# Design review: a nanobody against UPF0235 protein DCP37_16315

The target was UPF0235 protein DCP37_16315 from Chloroflexota.

Target sequence: MAELQVRVTPRAKRNAIELDDDGRIRVRVTAVPERGKANAAVVALIAKTLGLSKRSIAVVRGHTSRDKLIAVDGMDRDEVLERLIG

Starting nanobody, numbered sequentially along the chain: QVQLQESGGGLVQAGGSLRLSCTTSGRTSIILKKSWFRQAPGEEREFVGAIVGFGGDTYYADSVKGRFTISRDNAKNTFYLQMNSLKTEDTAVYYCAASRILSEDPSSTEGAYWGQGTQVTVSS

In silico complex, binder last:
Amino acid sequence: MAELQVRVTPRAKRNAIELDDDGRIRVRVTAVPERGKANAAVVALIAKTLGLSKRSIAVVRGHTSRDKLIAVDGMDRDEVLERLIG
Amino acid sequence: QVQLQESGGGLVQAGGSLRLSCTTSGRTSIILKKSWFRQAPGEEREFVGAIVGFGGDTYYADSVKGRFTISRDNAKNTFYLQMNSLKTEDTAVYYCAASRILSEDPSSTEGAYWGQGTQVTVSS
Repeated sequence: MAELQVRVTPRAKRNAIELDDDGRIRVRVTAVPERGKANAAVVALIAKTLGLSKRSIAVVRGHTSRDKLIAVDGMDRDEVLERLIG
Repeated sequence: QVQLQESGGGLVQAGGSLRLSCTTSGRTSIILKKSWFRQAPGEEREFVGAIVGFGGDTYYADSVKGRFTISRDNAKNTFYLQMNSLKTEDTAVYYCAASRILSEDPSSTEGAYWGQGTQVTVSS
């Protein structure tokens, strides 16, 4: 199981993922930040990007913060990064 | 900073094949998408195709589907464009690109670093 530090930007023009200089994942979602909509969109985007079910992905810290800790079941951090890096 | 260099361009007869290579260097650990674009004289730059890290999924412009194939060799920091069944309308400068941003649109150029381009000329 991997834990990913993720910085989230809600209300973005488009959904996107990038890595910053510190290895933190930055996620942009079009979803609004209210009522868990941004969290659901972040989980969906990460799951799609990694080829995993949404149920393998969970926000474990920072539910109301733009800085989130996200758990990925079924792979470690190196595997996650390898799947992101083309 | 990511540096890219294309190679393999040249003159080929219609119906022929050509393989382009793109070697990446620098901060390659931030690259999430690798892609090819082309530009003919007087035209806007056109998306050709992309390969993304998730299982190596590939995406192609309709004009090249079934004829062009993108592949990669990450151990060599290199990705390729195999061009088969070439047509005169494929004549262009071909650019490789590597992006630190992966969006849902595979043709997006956001966050891209670019090579200098290599000329492909298809003669009839």

All structures and binding outcomes here were computed predictions, not laboratory measurements.

## 1. F54P

Relative to the starting baseline, F54P in CDR2 was predicted to disfavor complex formation. The phenylalanine had rested against target L50 and formed a backbone hydrogen bond with target R83, whereas proline met only target T49. Proline has neither an aromatic ring nor a backbone NH, and either loss may have mattered. F54 stayed.

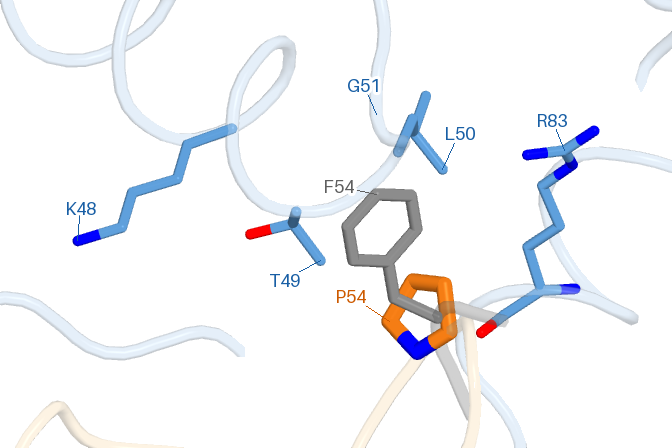
F54P, with the old side chain in gray, the new one in orange, and target K48, T49, L50, G51 and R83 in blue. Only one of the repeated predictions is pictured each time, with dashes for its possible hydrogen bonds; the discussion ignores those that don't recur across predictions.

## 2. R100N

Once R100N was made in CDR3, the binder was expected to grip the target more tightly than the baseline did. Arginine's salt bridge with target E18 gave way to hydrogen bonding with the backbone of target L19, including a main-chain pairing. Binder R27 also lost its salt bridge with target D21. Pairing with this target strand apparently outweighed those charge interactions, and R100N was carried forward.

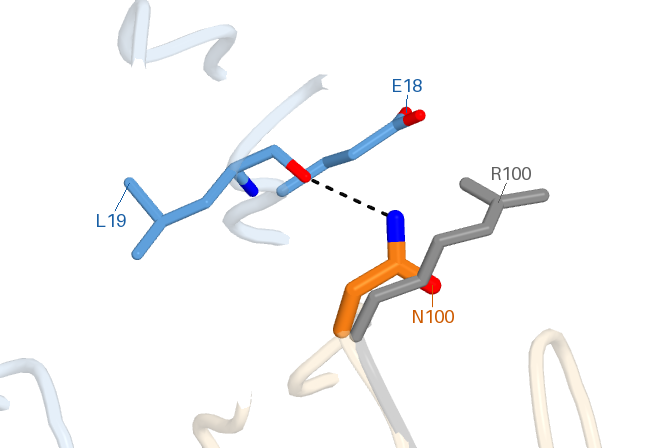
R100N beside target E18 and L19.

## 3. F54E

With F54E in place, modelled engagement was far worse than the baseline's. Glutamate kept the backbone hydrogen bond and packing with target R83 and added contact with target E82. Placing an acid beside another acid, while giving up a hydrophobic ring, was a plausible cause. The variant was dropped.

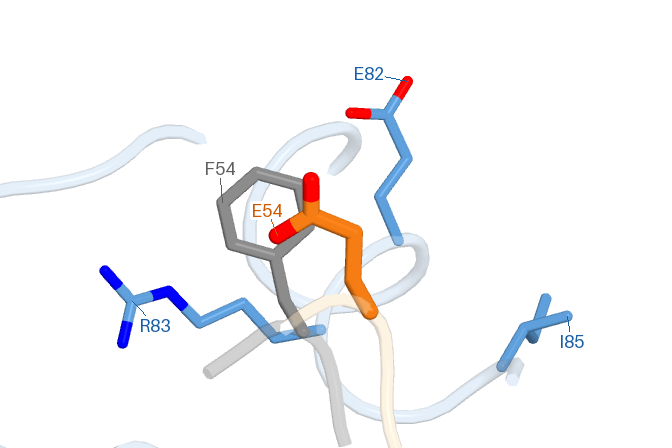
F54E with target E82, R83 and I85.

## 4. I101R

Compared with the baseline, I101R in CDR3 was predicted to strongly disfavor binding. Isoleucine had lain against target E18, and although arginine might seem a natural partner for that acid, the variant could not be placed reliably on the target. Compact nonpolar packing may have mattered more than opposite charge. I101 was retained.

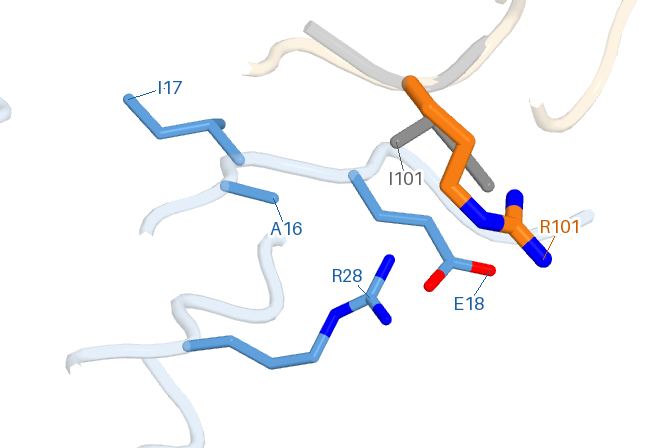
I101R laid onto the baseline's pose, with target A16, I17, E18 and R28.

## 5. N100V

After N100V, the computed grip was far looser than the baseline's. Valine only grazed target I17, E18 and L19, and asparagine's hydrogen bonds to the L19 backbone disappeared. New salt bridges from binder R27 to target D21 and binder E104 to target K48 did not compensate, again suggesting that bonding to the strand counted for more. N100 stayed.

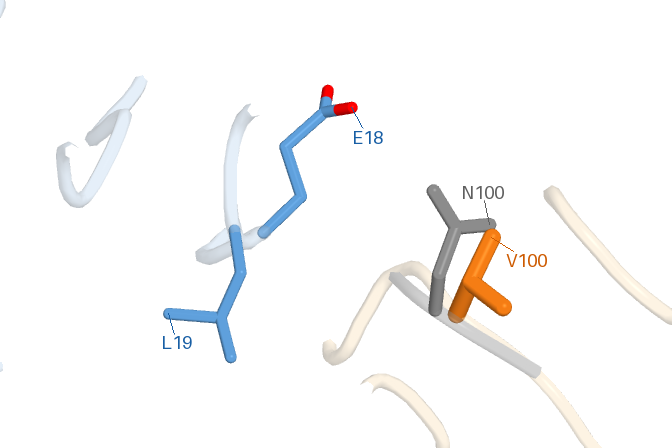
N100V next to target E18 and L19.

## 6. E110Q

With E110Q in CDR3, the target was predicted to be engaged far worse than by the baseline. Glutamate had formed salt bridges with target R14 and R28, and the neutral amide left no dependable binding arrangement. This particular baseline seemed to rely on that charge pairing, and E110 was kept.

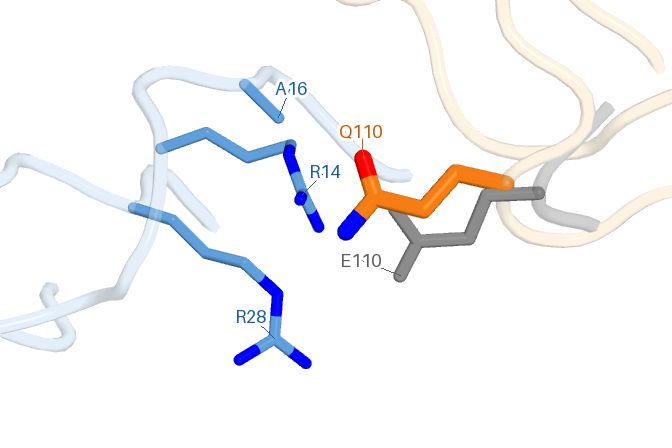
E110Q with target R14, A16 and R28.

## 7. I31H

Against the baseline, I31H in CDR1 was computed to disfavor complex formation heavily. I31 had shared a backbone hydrogen bond with the target's terminal G86, while the variant's placement was uncertain. A main-chain contact did not explain why the side chain mattered so much. The substitution was set aside.

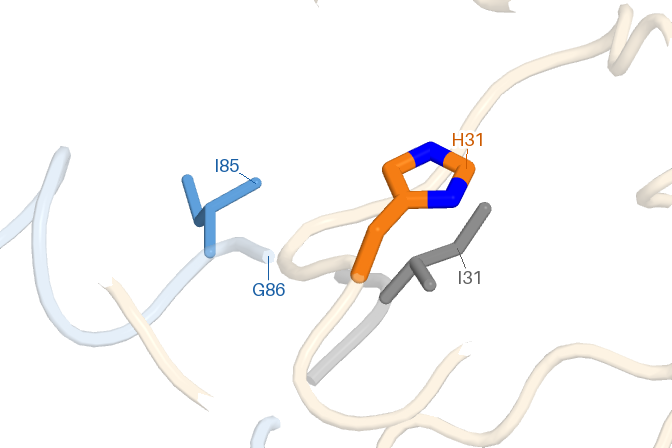
I31H overlaid on the baseline's pose, with target I85 and G86.

## 8. L32N

Once L32N was made in CDR1, the binder was expected to hold on far more loosely than the baseline. Leucine had nestled among target I17, E18 and L19 on the strand and L84 on a helix. Asparagine yielded no trustworthy model of the complex, probably because a polar amide suited this largely hydrophobic patch poorly. L32 remained.

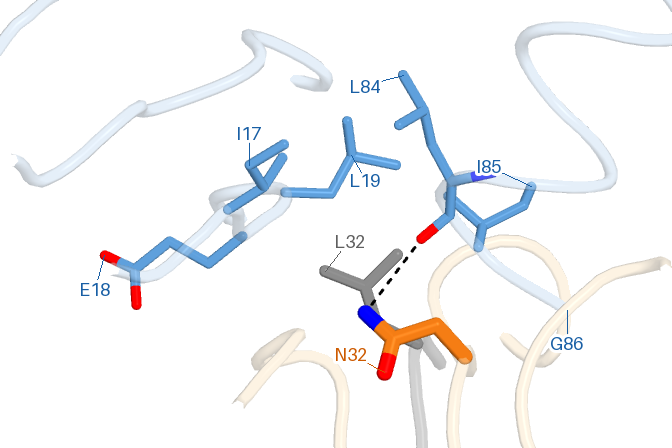
L32N among target I17, E18, L19, L84, I85 and G86.

## 9. I30N

With I30N in CDR1, modelled engagement was better than the baseline's. Asparagine preserved isoleucine's packing against target L19 and added hydrogen bonds to the L19 backbone and target D21. Binder E104 also gained a backbone pairing with target N15. A short amide appeared to suit the region where the target strand turned into an acidic loop. I30N joined the baseline.

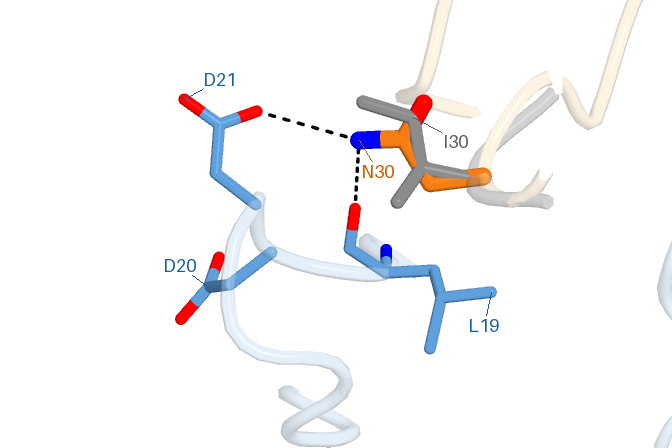
I30N beside target L19, D20 and D21.

## 10. E104D

Relative to the baseline, E104D in CDR3 was predicted to favor complex formation. Aspartate kept glutamate's packing and hydrogen bonds with target N15 and added bonding to that residue's backbone, while binder S103 settled against target A16. With charge unchanged, the shorter reach probably fitted this target loop better. E104D was adopted.

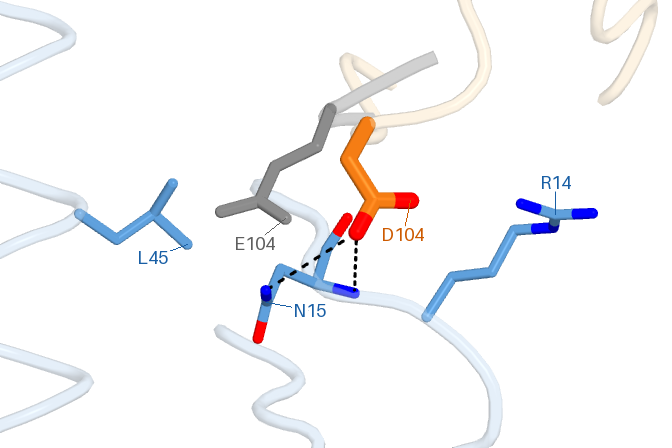
E104D with target R14, N15 and L45.

## 11. L102H

After L102H in CDR3, the expected grip was far looser than the baseline's. The backbone hydrogen bond with target I17 survived, but binder D104 lost its packing and much of its hydrogen bonding with target N15. The more polar ring may have disturbed the seating of the neighboring residues. L102 was kept.

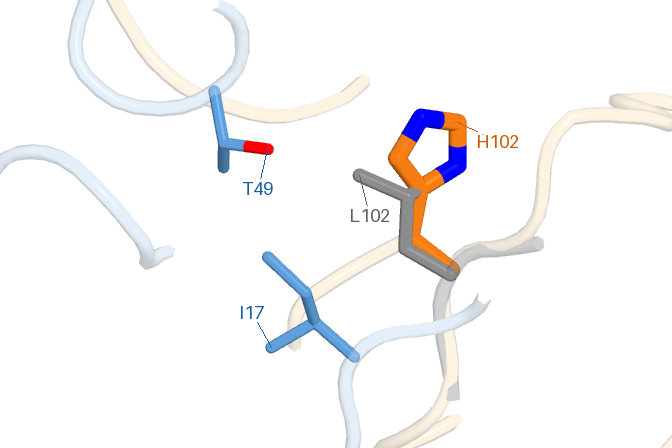
L102H with target I17 and T49.

## 12. N30R

With N30R in place, computed engagement was worse than the baseline's. Arginine lay along target L19, D20 and D21, bonded to the D20 and D21 backbones and formed a salt bridge with D21. It lacked asparagine's hydrogen bond to the target L19 backbone, which may have been worth more. N30 stayed.

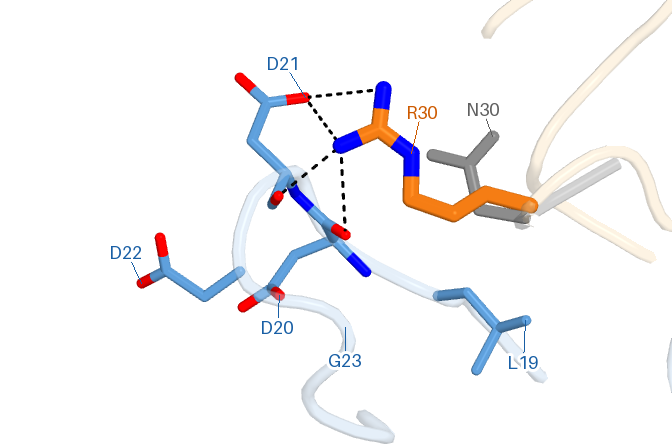
N30R alongside target L19, D20, D21, D22 and G23.

## 13. G55R

Compared with the baseline, G55R in CDR2 was predicted to favor binding. Glycine had made no lasting contact, whereas arginine leaned on target G51 and hydrogen-bonded to its backbone. Binder F54 gained a backbone pairing with target T49, and binder L102 gained packing against target I17. The benefit could have been direct or due to these wider adjustments. G55R was carried forward.

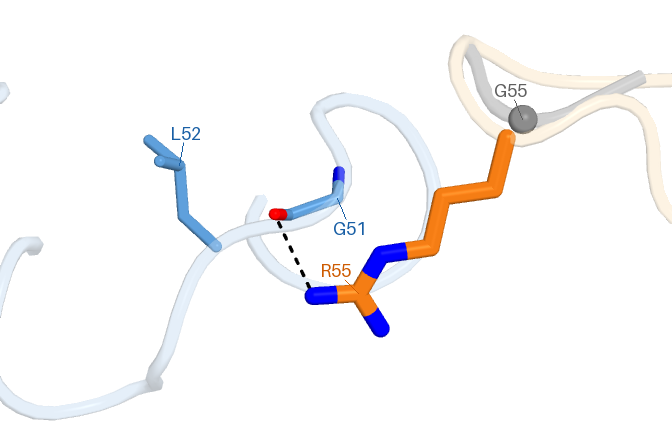
G55R near target G51 and L52.

## 14. N30L

Once N30L was made, the binder was expected to grip more loosely than the baseline. Leucine merely brushed target L19, D20, D21 and G23, without asparagine's hydrogen bonds, and binder R55 lost contact with target G51. As with isoleucine, the likely shortcoming was a side chain unable to bond to the target L19 backbone. The baseline was unchanged.

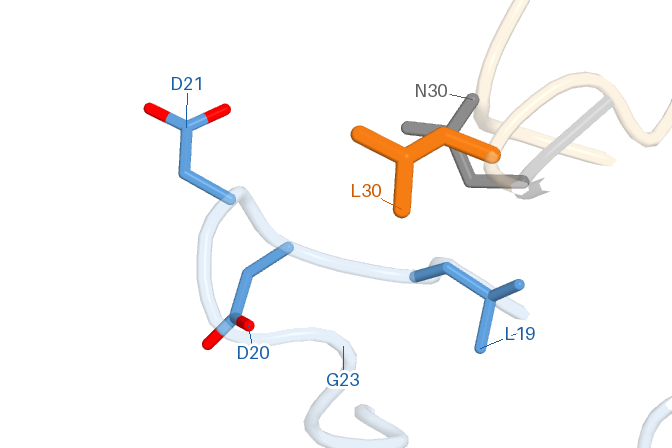
N30L with target L19, D20, D21 and G23.

## 15. D104A

With D104A in place, predicted engagement was far worse than the baseline's. Aspartate's hydrogen-bond network with target N15 shrank to a glancing contact, the most likely source of the penalty. In the binder's CDR2, F54 switched its backbone pairing from target T49 to R83, and R55 left target G51. D104 was retained.

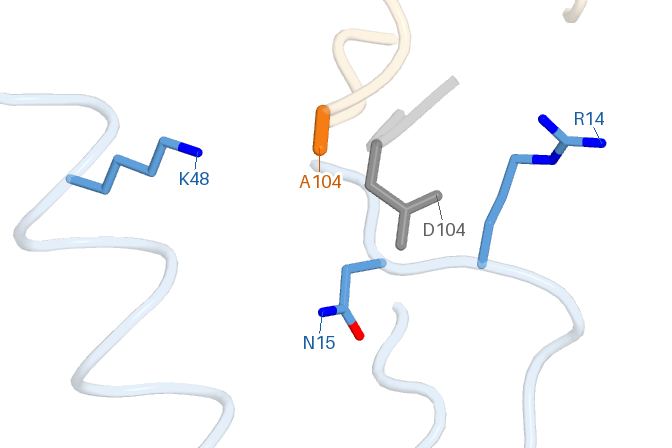
D104A beside target R14, N15 and K48.

## 16. Y59E

Relative to the baseline, Y59E in CDR2 left predicted complex formation about the same. Tyrosine had only skimmed target K48, and glutamate found no stable partner. Binder F54 again switched from target T49 to R83, and binder R55 left target G51, suggesting that CDR2 could rearrange at little cost. Y59E was not adopted.

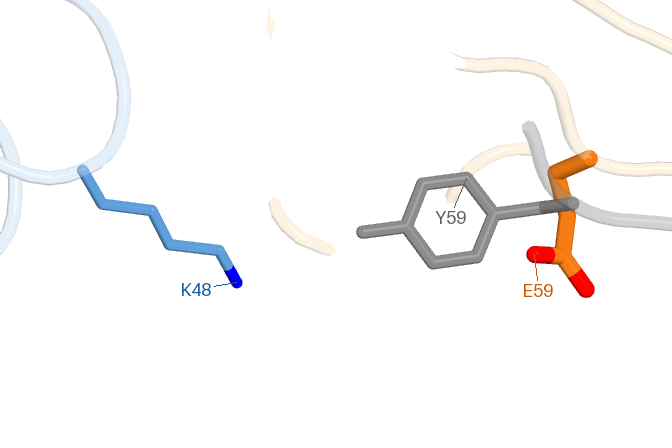
Y59E with target K48.

## 17. S29V

After S29V in CDR1, the modelled grip was far looser than the baseline's. Both residues made only marginal contact with target L19 and I85, so local contacts did not explain the result. The losses appeared in CDR3: binder L102 and D105 stopped packing against target I17 and R14, respectively, and binder D104 lost some bonding to the target N15 backbone. S29 stayed.

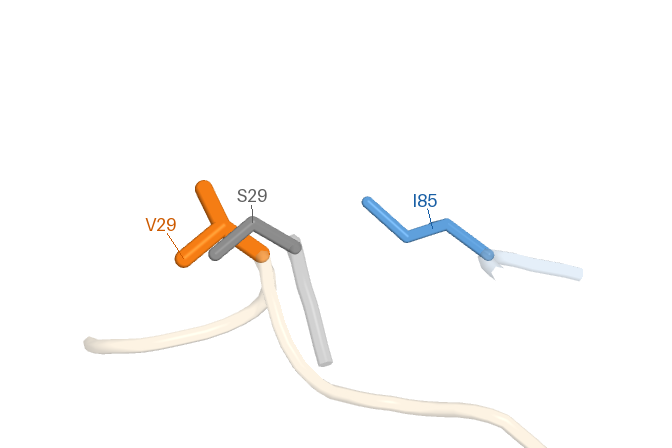
S29V near target I85.

## 18. P106I

With P106I in CDR3, the target was predicted to be engaged better than by the baseline. Neither residue contacted the target consistently. Binder F54 switched from target T49 to R83 and binder R55 left target G51, but those shifts had also accompanied neutral and unfavorable outcomes. The contacts left the gain unexplained, though removing proline's backbone constraint may have helped. P106I entered the baseline.

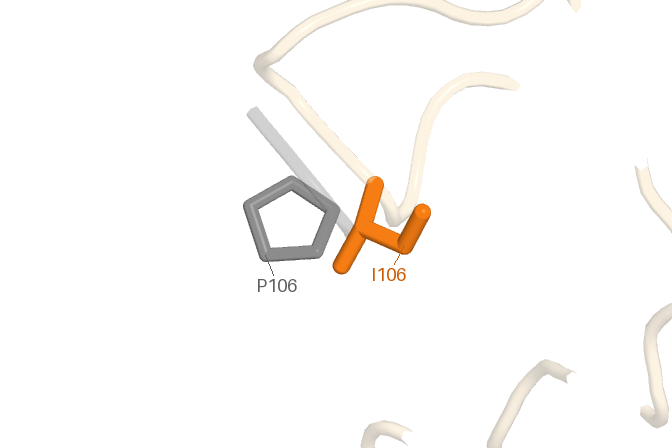
P106I, with no target residue close enough to be drawn.

## 19. E110Q

Against this later baseline, E110Q left computed complex formation about the same. Binder E110 had by then formed a salt bridge only with target R28, and glutamine made no persistent contact. Unlike in variant 6, the charge seemed dispensable, perhaps because the bridge to target R14 was already gone and other contacts had developed. E110 was left in place.

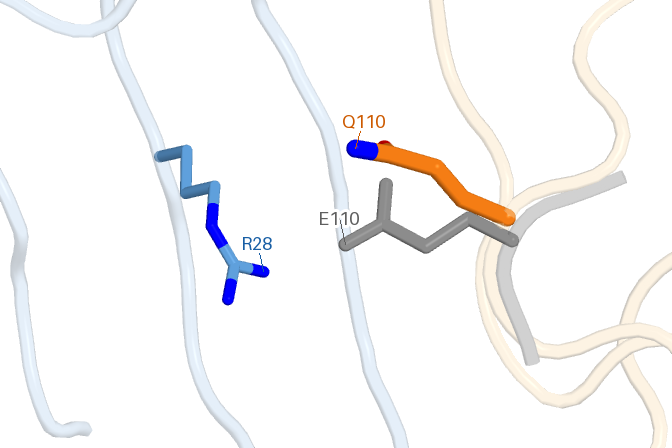
E110Q beside target R28.

## The final design and what the predictions favored

The best design overall carried I30N, G55R, R100N, E104D and P106I. It was predicted to bind far better than the start, with a confidently modelled interface.

Final sequence: QVQLQESGGGLVQAGGSLRLSCTTSGRTSNILKKSWFRQAPGEEREFVGAIVGFRGDTYYADSVKGRFTISRDNAKNTFYLQMNSLKTEDTAVYYCAASNILSDDISSTEGAYWGQGTQVTVSS

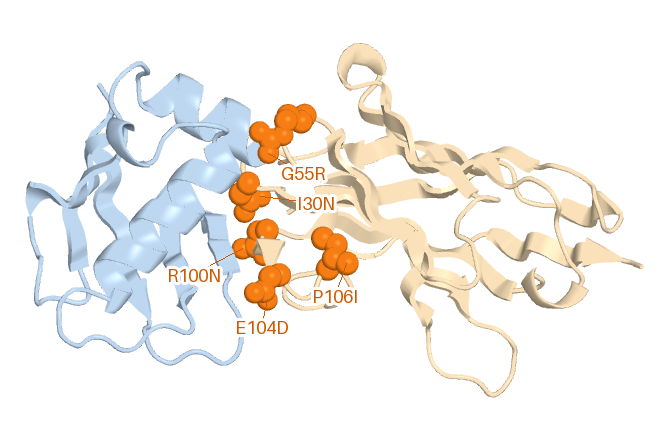
The final complex, with the target in pale blue, the binder in pale orange and side chains that differ from the start as orange spheres.

The predictions favored a binder that followed the target's backbone from N15 to L19. Binder N100, L102 and D104 paired with target L19, I17 and N15, respectively, while binder N30 linked target L19 and D21. Short polar side chains did best at binder positions 30, 100 and 104. Arginine at 30 or 100 fared worse despite forming salt bridges, as did the nonpolar residues tried at all three.

Hydrophobic side chains were favored around those bonds: binder L32 between the target's strand and L84, binder I101 against target E18, binder L102 beside target I17, and binder F54 against target L50, G51 and R83. The polar or charged replacements tried there carried large predicted penalties, and proline at 54 was also unfavorable. Binder S29 and I31 were worth preserving, although their contacts did not show why.

Binder R55 and I106 were preferred without holding steady contacts in the final model, and position 59 tolerated glutamate. The value of binder E110's charge depended on the rest of the design, so the predictions argued against removing it without rechecking each new baseline.